# A helical minibinder against bleomycin resistance protein

The target was the bleomycin resistance protein from Pseudomonadota: MQDAVSHDSAGGGADAGAMAGSTRFLGVSPSIPARDVEEAIAFYRDALGFGLRYRDAEPAGFAIVGCEGAELHLFASQDRHLAEWTSLRIGVAGIDALHARCVAAGCVHPNGQLGERPWGTREFSIVDPSGVCIALVQR

The starting design was an 85-residue minibinder: MESVEELYERILRYFMEALEEAKRLPAEEKRELKREFEEEARELMQEFQERAIELGYPPNDYNVQNNLLTSAIETILEVLNEEAQ

The predicted pose of the binder on its target:
Amino acid sequence: MQDAVSHDSAGGGADAGAMAGSTRFLGVSPSIPARDVEEAIAFYRDALGFGLRYRDAEPAGFAIVGCEGAELHLFASQDRHLAEWTSLRIGVAGIDALHARCVAAGCVHPNGQLGERPWGTREFSIVDPSGVCIALVQR
Amino acid sequence: MESVEELYERILRYFMEALEEAKRLPAEEKRELKREFEEEARELMQEFQERAIELGYPPNDYNVQNNLLTSAIETILEVLNEEAQ
């Protein structure tokens, strides 16, 4: 039994809300619509350095991509409305290098360029080929 | 009459004022400000979304601005949740 999380989880907005005990929440794998799953695999590889973890077929209708604890489930959908209203936030370390990579990939949203916000965070936003908006937040 | 961008800036000004106040207050007064802030922020964020939909604001622009406002809210709540050192 590992109890290490019960004291060192100094959450800002989420005070170590998990009770002391055996339950730990280790991550989440959101489902993300993609107009073309192969296009999305390439995009997340180029923009975020995510590796392909699973592909259901070639060409894929479903795939899993990720890096370390960040993981996305990509599913085929032509619903542009669904994609454009899908948004998520990913905490990252080393945001400057990631931002440079995303600038080179051409996916940084003009209203979400990297900057020090008046409230003190460093973050930027990207838009994937289907219109999904992702905020990358320095942690 | 207020555009989505004008509403965004008004909300951001309110949030920055709230952050400045949160940093000044003694710990015993932070709980009341937190309650007031949570209520007002909920109303403002709802107004922001409703205005964006009503005026046909592009979803990607809305999502970027909404994420920034949410990030500010999280920061303000962190300050309001801090106990005296």

## The site

Binder helix 3 lay across target strands carrying Ser87, Arg89 and Glu123, with its first residues near target Glu84, Trp85, His109 and Asn111. Farther along, it joined helix 1 in surrounding target Trp119. All structures were predicted, and every effect on binding was estimated from those models, not measured.

## Helix 3 and the Trp119 patch

Step 1 combined Leu19→Arg, Asn63→Pro, Leu68→Met and Glu74→Phe, which left the predicted hold much looser than that of the starting design, the running best. No reliable complex emerged. Plausible causes included a charge beside target Trp119, a proline within helix 3, and the loss of Glu74's salt bridge to target Arg89.

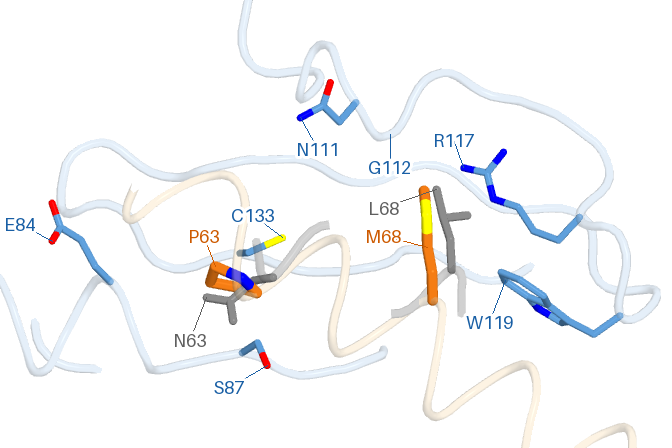
Leu68→Met and Asn63→Pro near target Trp119, Arg117 and Glu84, with old side chains gray, new ones orange and target residues blue. Dashes in these pictures mark polar contacts in a single prediction; a bond that most other predictions lack is treated as absent in the text.

In step 2, the Ser71→Leu variant looked like a worse binder in the model. The serine had hydrogen-bonded to target Trp119, Thr121 and Glu123. Leucine rested against target Arg89, Glu123 and Val137 instead, suggesting that nonpolar bulk was a poor substitute for a hydroxyl in this polar spot.

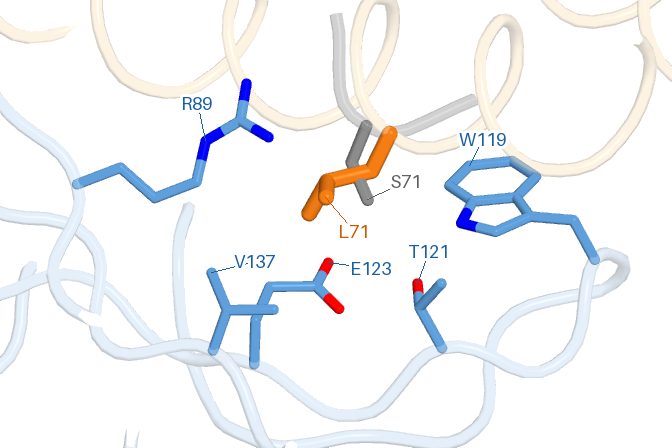
Ser71→Leu with target Arg89, Trp119, Thr121 and Glu123.

With Leu12→Met, Ile53→Tyr, Asn67→Asp and Glu78→Lys in step 3, affinity was expected to fall. Met12 still met target Trp119, but Tyr53 lost isoleucine's contact with target Trp85, and Lys78 stayed off the interface. Asp67 traded hydrogen bonds for a salt bridge to target Arg89, possibly offset by repulsion from nearby target Glu123.

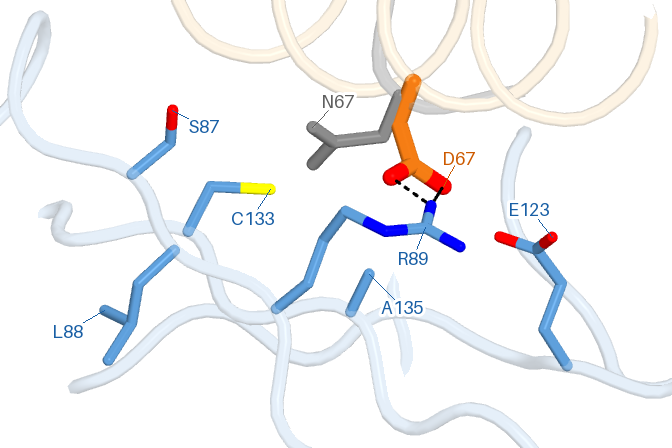
Asn67→Asp with target Ser87, Arg89 and Glu123.

The Ala72→Glu change in step 4 seemed to hurt predicted binding. Glutamate still touched target Trp119, but binder Ser71 no longer nestled against that ring. A carboxylate was probably ill suited to this nonpolar patch.

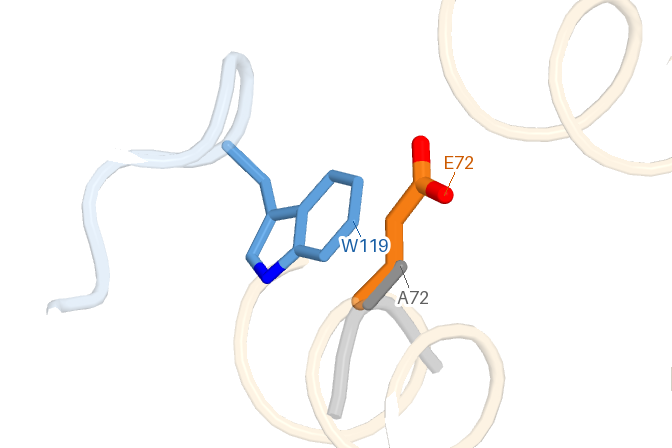
Ala72→Glu beside target Trp119.

According to the prediction, Leu12→Ala in step 5 made the binder no better or worse at holding the target. Alanine still reached target Trp119, although binder Met16 and Leu68 lost touch with it and Ser71 moved a hydrogen bond from it to target Arg89. The patch apparently tolerated some rearrangement.

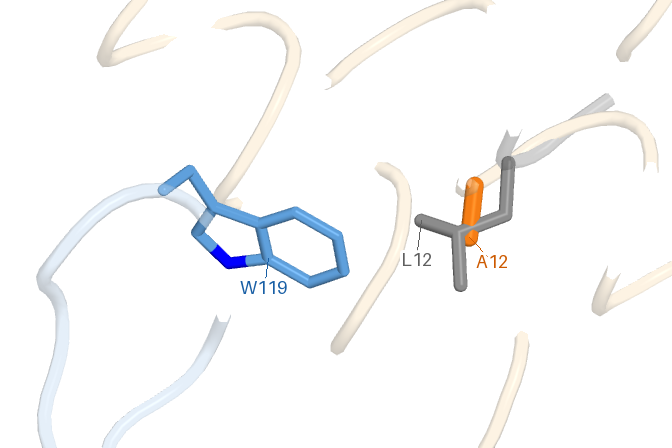
Leu12→Ala beside target Trp119.

## The His109 loop and the Arg89 strand

Step 6 grafted Leu19→Ile, Asp61→Thr, Val64→Glu and Leu77→Tyr onto the running best, greatly loosening its modelled grip. The binder could not be placed with confidence. Asp61 had hydrogen-bonded to target His109 and Asn111, and Val64 had sat against both, so a charge at 64 was one suspect among several.

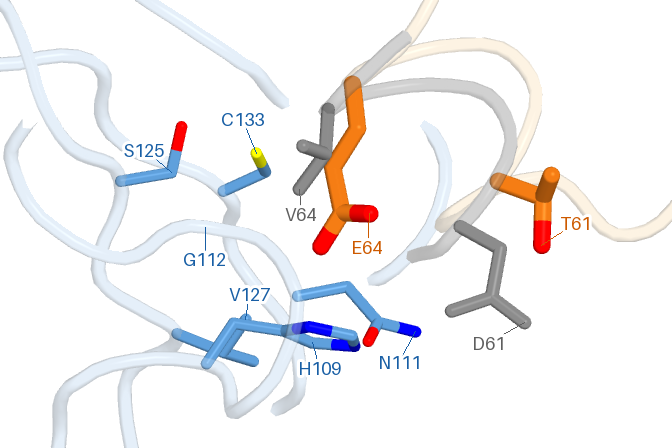
Val64→Glu and Asp61→Thr near target His109, Asn111 and Ser125.

In step 7, Leu12→Phe, Pro59→Lys, Glu74→Thr and Glu78→Lys left the computed hold far looser, with no dependable binding position. Threonine could not reproduce the salt bridge to target Arg89, and phenylalanine may have crowded target Trp119, but neither effect was isolated.

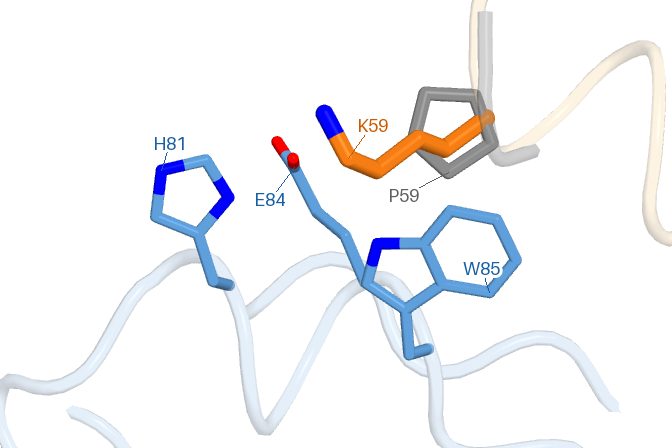
Pro59→Lys near target His81, Glu84 and Trp85.

Step 8's variant, with Asn60→Arg, Asn67→Tyr, Glu74→Arg and Thr75→Tyr, looked like a much worse binder computationally. Its placement was uncertain. Arg74 would have faced the like charge of target Arg89, and the tyrosines may have been too large for the spaces beside target Ser87 and Trp119.

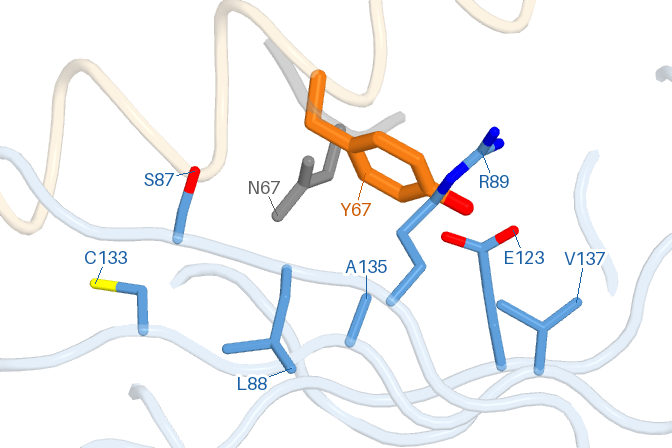
Asn67→Tyr near target Ser87, Arg89 and Ala135.

With Asp61→Ser in step 9, affinity was expected to stay put. Serine kept the hydrogen bond to target Asn111 but not the one to His109, and binder Glu74 lost its salt bridge. Neither the charge at 61 nor that bridge appeared essential.

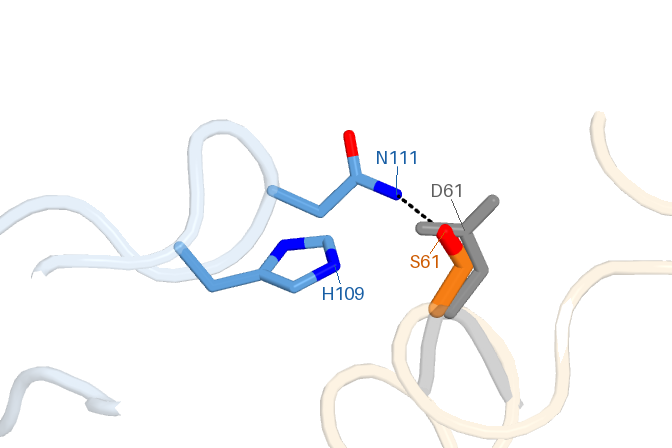
Asp61→Ser with target His109 and Asn111.

The Met16→His, Leu68→Arg, Ser71→Ala and Ala72→Leu replacements of step 10 seemed to hurt predicted binding badly, and yielded no trustworthy complex. All four original residues had touched target Trp119. Arg68 would also have put a positive charge near target Arg117, while Ala71 lacked the hydrogen-bonding hydroxyl.

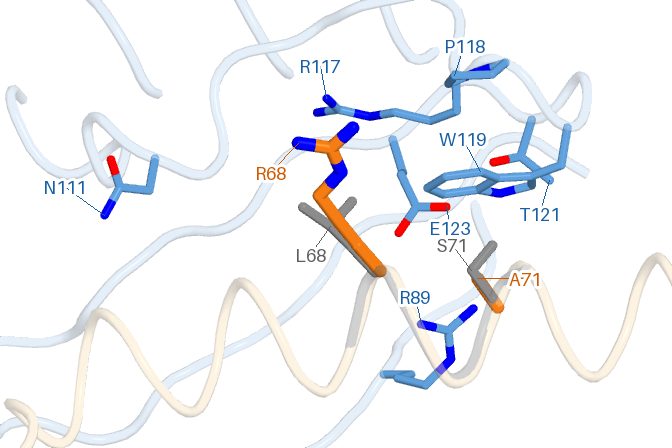
Leu68→Arg and Ser71→Ala, laid onto the earlier design's pose, near target Arg117, Trp119 and Glu123.

## Around Glu84 and Trp85

According to the prediction, Asn63→Lys in step 11 made the binder worse at holding the target. Asparagine had hydrogen-bonded to the backbone of target Glu84. Lysine only leaned on target Trp85 and Cys133, and binder Asn67 lost its bond to target Ser87. The missing backbone bond was a likely cost.

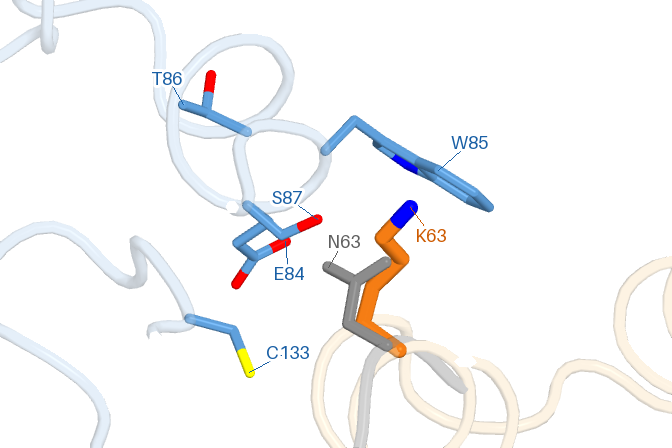
Asn63→Lys with target Glu84, Trp85, Ser87 and Cys133.

Step 12 grafted on Ala18→Val, Asn60→Ser, Asn63→His and Thr75→Val, improving the modelled grip, and this variant became the running best. His63 kept the bond to the target Glu84 backbone and added contact with Trp85. Ser60 exchanged contact with target Val127 for a hydrogen bond to His109. Val75 offered target Trp119 a wholly nonpolar side chain, and Val18 lay off the interface. Binder Ser71 gained a bond to target Arg89 but lost those to Trp119 and Thr121, and binder Asn67 lost its bond to target Ser87. No single replacement could take the credit.

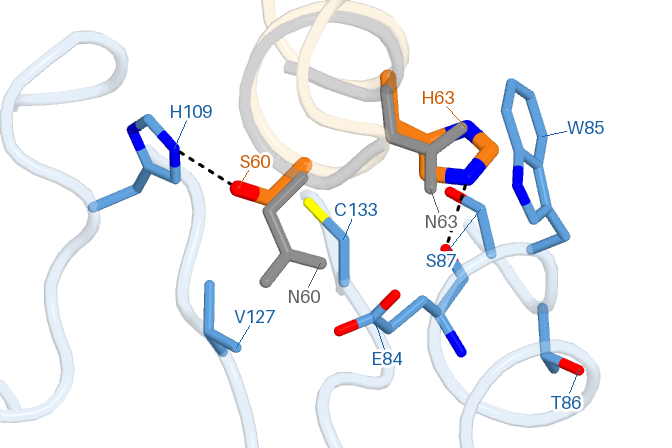
Asn63→His and Asn60→Ser with target Glu84, Trp85, His109 and Val127.

In step 13, Ser60→Gln, Asp61→Thr, His63→Asn and Val64→Phe left the predicted hold much looser than the new running best's. Gln60 bonded to the backbone of target Gly131 instead of to His109, Thr61 lost target Asn111, and Asn63 gave up target Trp85. Phe64 kept valine's contacts and added target Ser125, which apparently did not compensate.

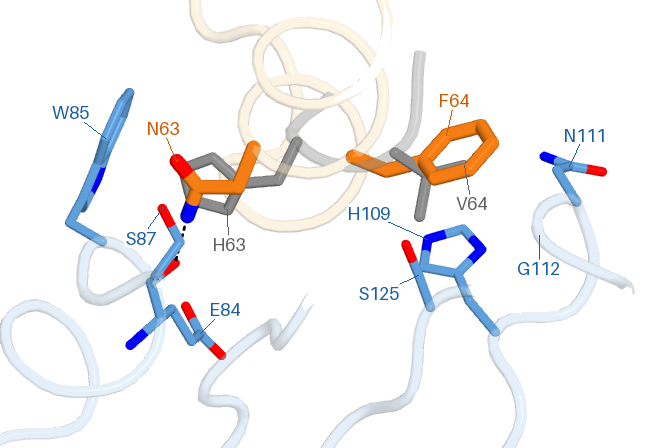
His63→Asn and Val64→Phe with target Glu84, Trp85, His109 and Asn111.

Step 14's Pro59→Lys variant looked like neither a better nor a worse binder in the model. Lysine lay against target Glu84 and Trp85 as proline had, forming no salt bridge. This suggested that it had not been the main problem in step 7, though the background differed.

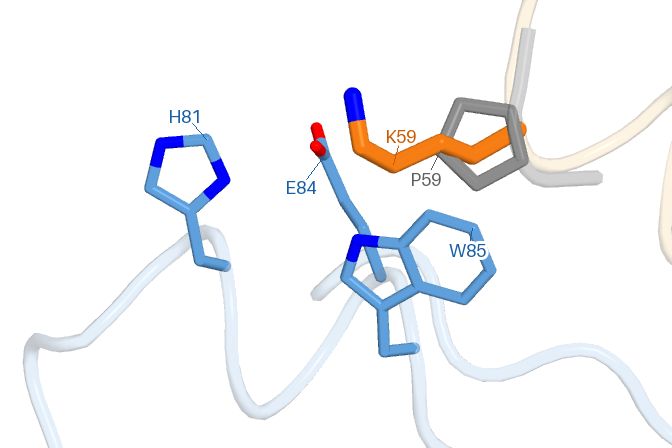
Pro59→Lys with target His81, Glu84 and Trp85.

With Leu12→Ile, Leu19→Ala, His63→Asn and Ala72→Arg in step 15, affinity was expected to drop sharply. Ala19 still met target Trp119, but Ile12 only grazed it, and binder Leu68 and Ser71 no longer rested on it. Arg72 approached the like charge of target Arg117, and Asn63 again lacked contact with target Trp85. Several losses probably added up.

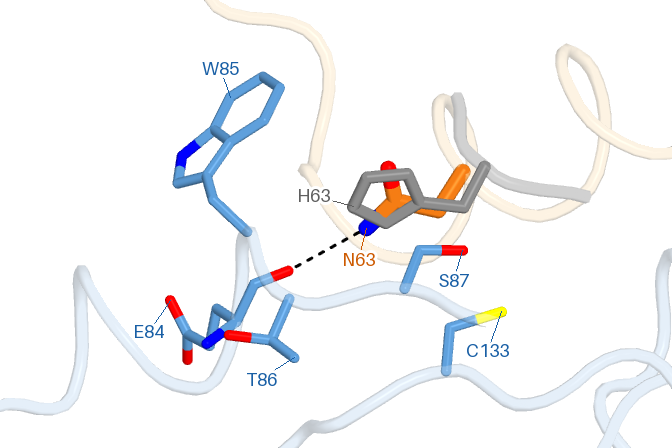
His63→Asn with target Glu84, Trp85, Ser87 and Cys133.

## Helix 3 and its supporting helices

The Glu5→Asp change in step 16 seemed to do nothing to predicted binding. This helix 1 position kept its charge and made no lasting contact with the target in either form.

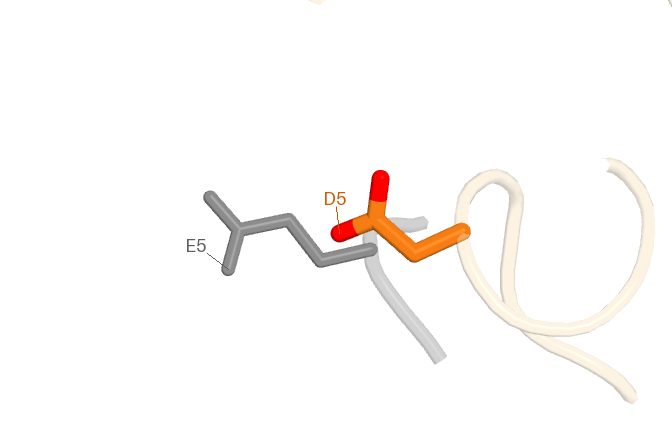
Glu5→Asp, with no target residue close enough to draw.

According to the prediction, Asn67→Val in step 17 left the binder no better or worse at holding the target. Valine sat against target Arg89 and Ala135 as asparagine had. Binder Ser71 lost its bonds to target Arg89 and Glu123, while binder Thr70 gained one to Arg89, perhaps compensating in part.

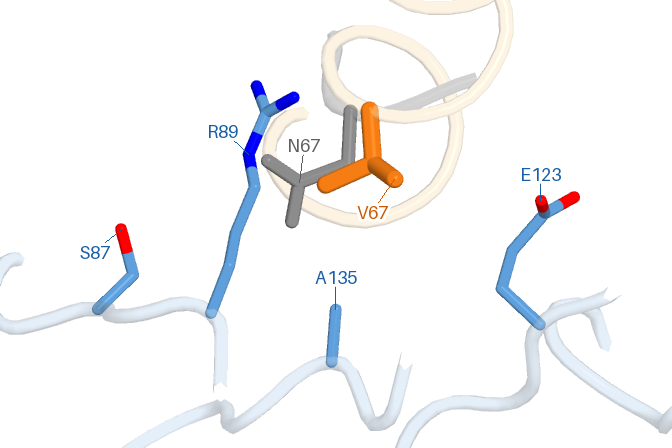
Asn67→Val with target Arg89, Glu123 and Ala135.

Step 18 grafted Phe48→Leu onto the running best and improved its modelled grip, so the replacement was kept. Neither side chain at this helix 2 position held a contact with the target, but binder Asn67 gained a hydrogen bond to target Arg89. A shift in how the helices fitted together may have been responsible, though the contacts did not establish this.

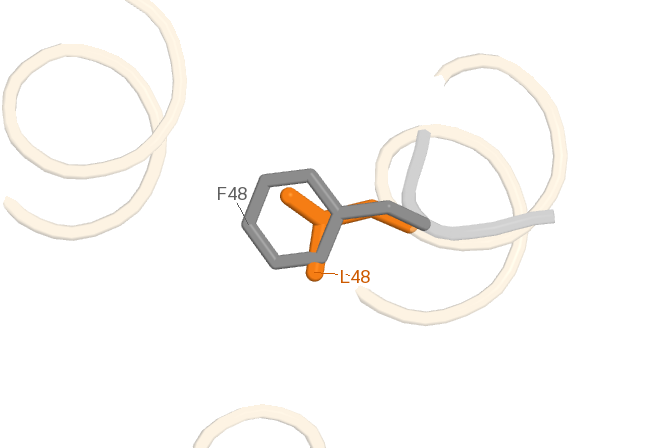
Phe48→Leu, with no target residue close enough to draw.

## What the target wants

The best design overall carried Ala18→Val, Phe48→Leu, Asn60→Ser, Asn63→His and Thr75→Val. It was predicted to bind far better than the starting design, through a confidently modelled interface.

Its sequence was: MESVEELYERILRYFMEVLEEAKRLPAEEKRELKREFEEEARELMQELQERAIELGYPPSDYHVQNNLLTSAIEVILEVLNEEAQ

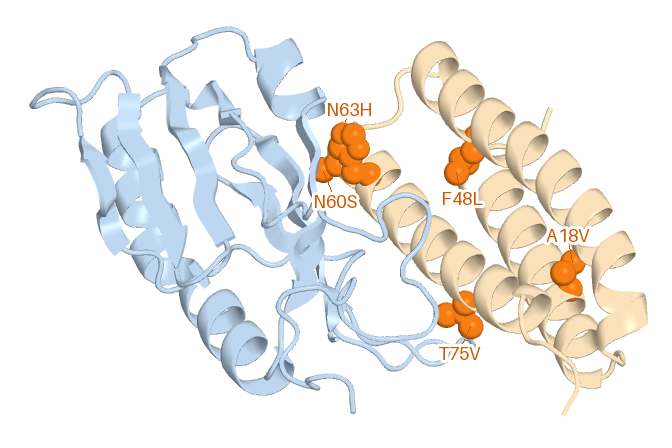
The final complex, with the target pale blue, the binder pale orange and side chains that differ from the start as orange spheres.

The predictions favored a nonpolar cradle for target Trp119, formed by binder Leu12, Met16, Leu19, Leu68, Ala72 and Val75, with alanine tolerated at 12. Binder Ile53, Pro59 and Tyr62 covered target Trp85, with lysine acceptable at 59. Position 63 appeared to need a hydrogen-bond donor reaching the target Glu84 backbone, and histidine also met Trp85.

At the target's His109 and Asn111, the favored designs had small polar residues at binder positions 60 and 61, beside Val64. Along target Arg89 they had a compact, neutral residue at 67, serine at 71 and glutamate at 74, whose salt bridge seemed dispensable. Leucine was preferred to phenylalanine at 48, away from the interface.

The clearest things to avoid were leucine at 71, glutamate at 72 and lysine at 63, each predicted to weaken binding on its own. Positive charges near target Arg89 or Arg117, and large aromatics at binder positions 64, 67 or 75, were also suspect, but were tested only alongside other replacements.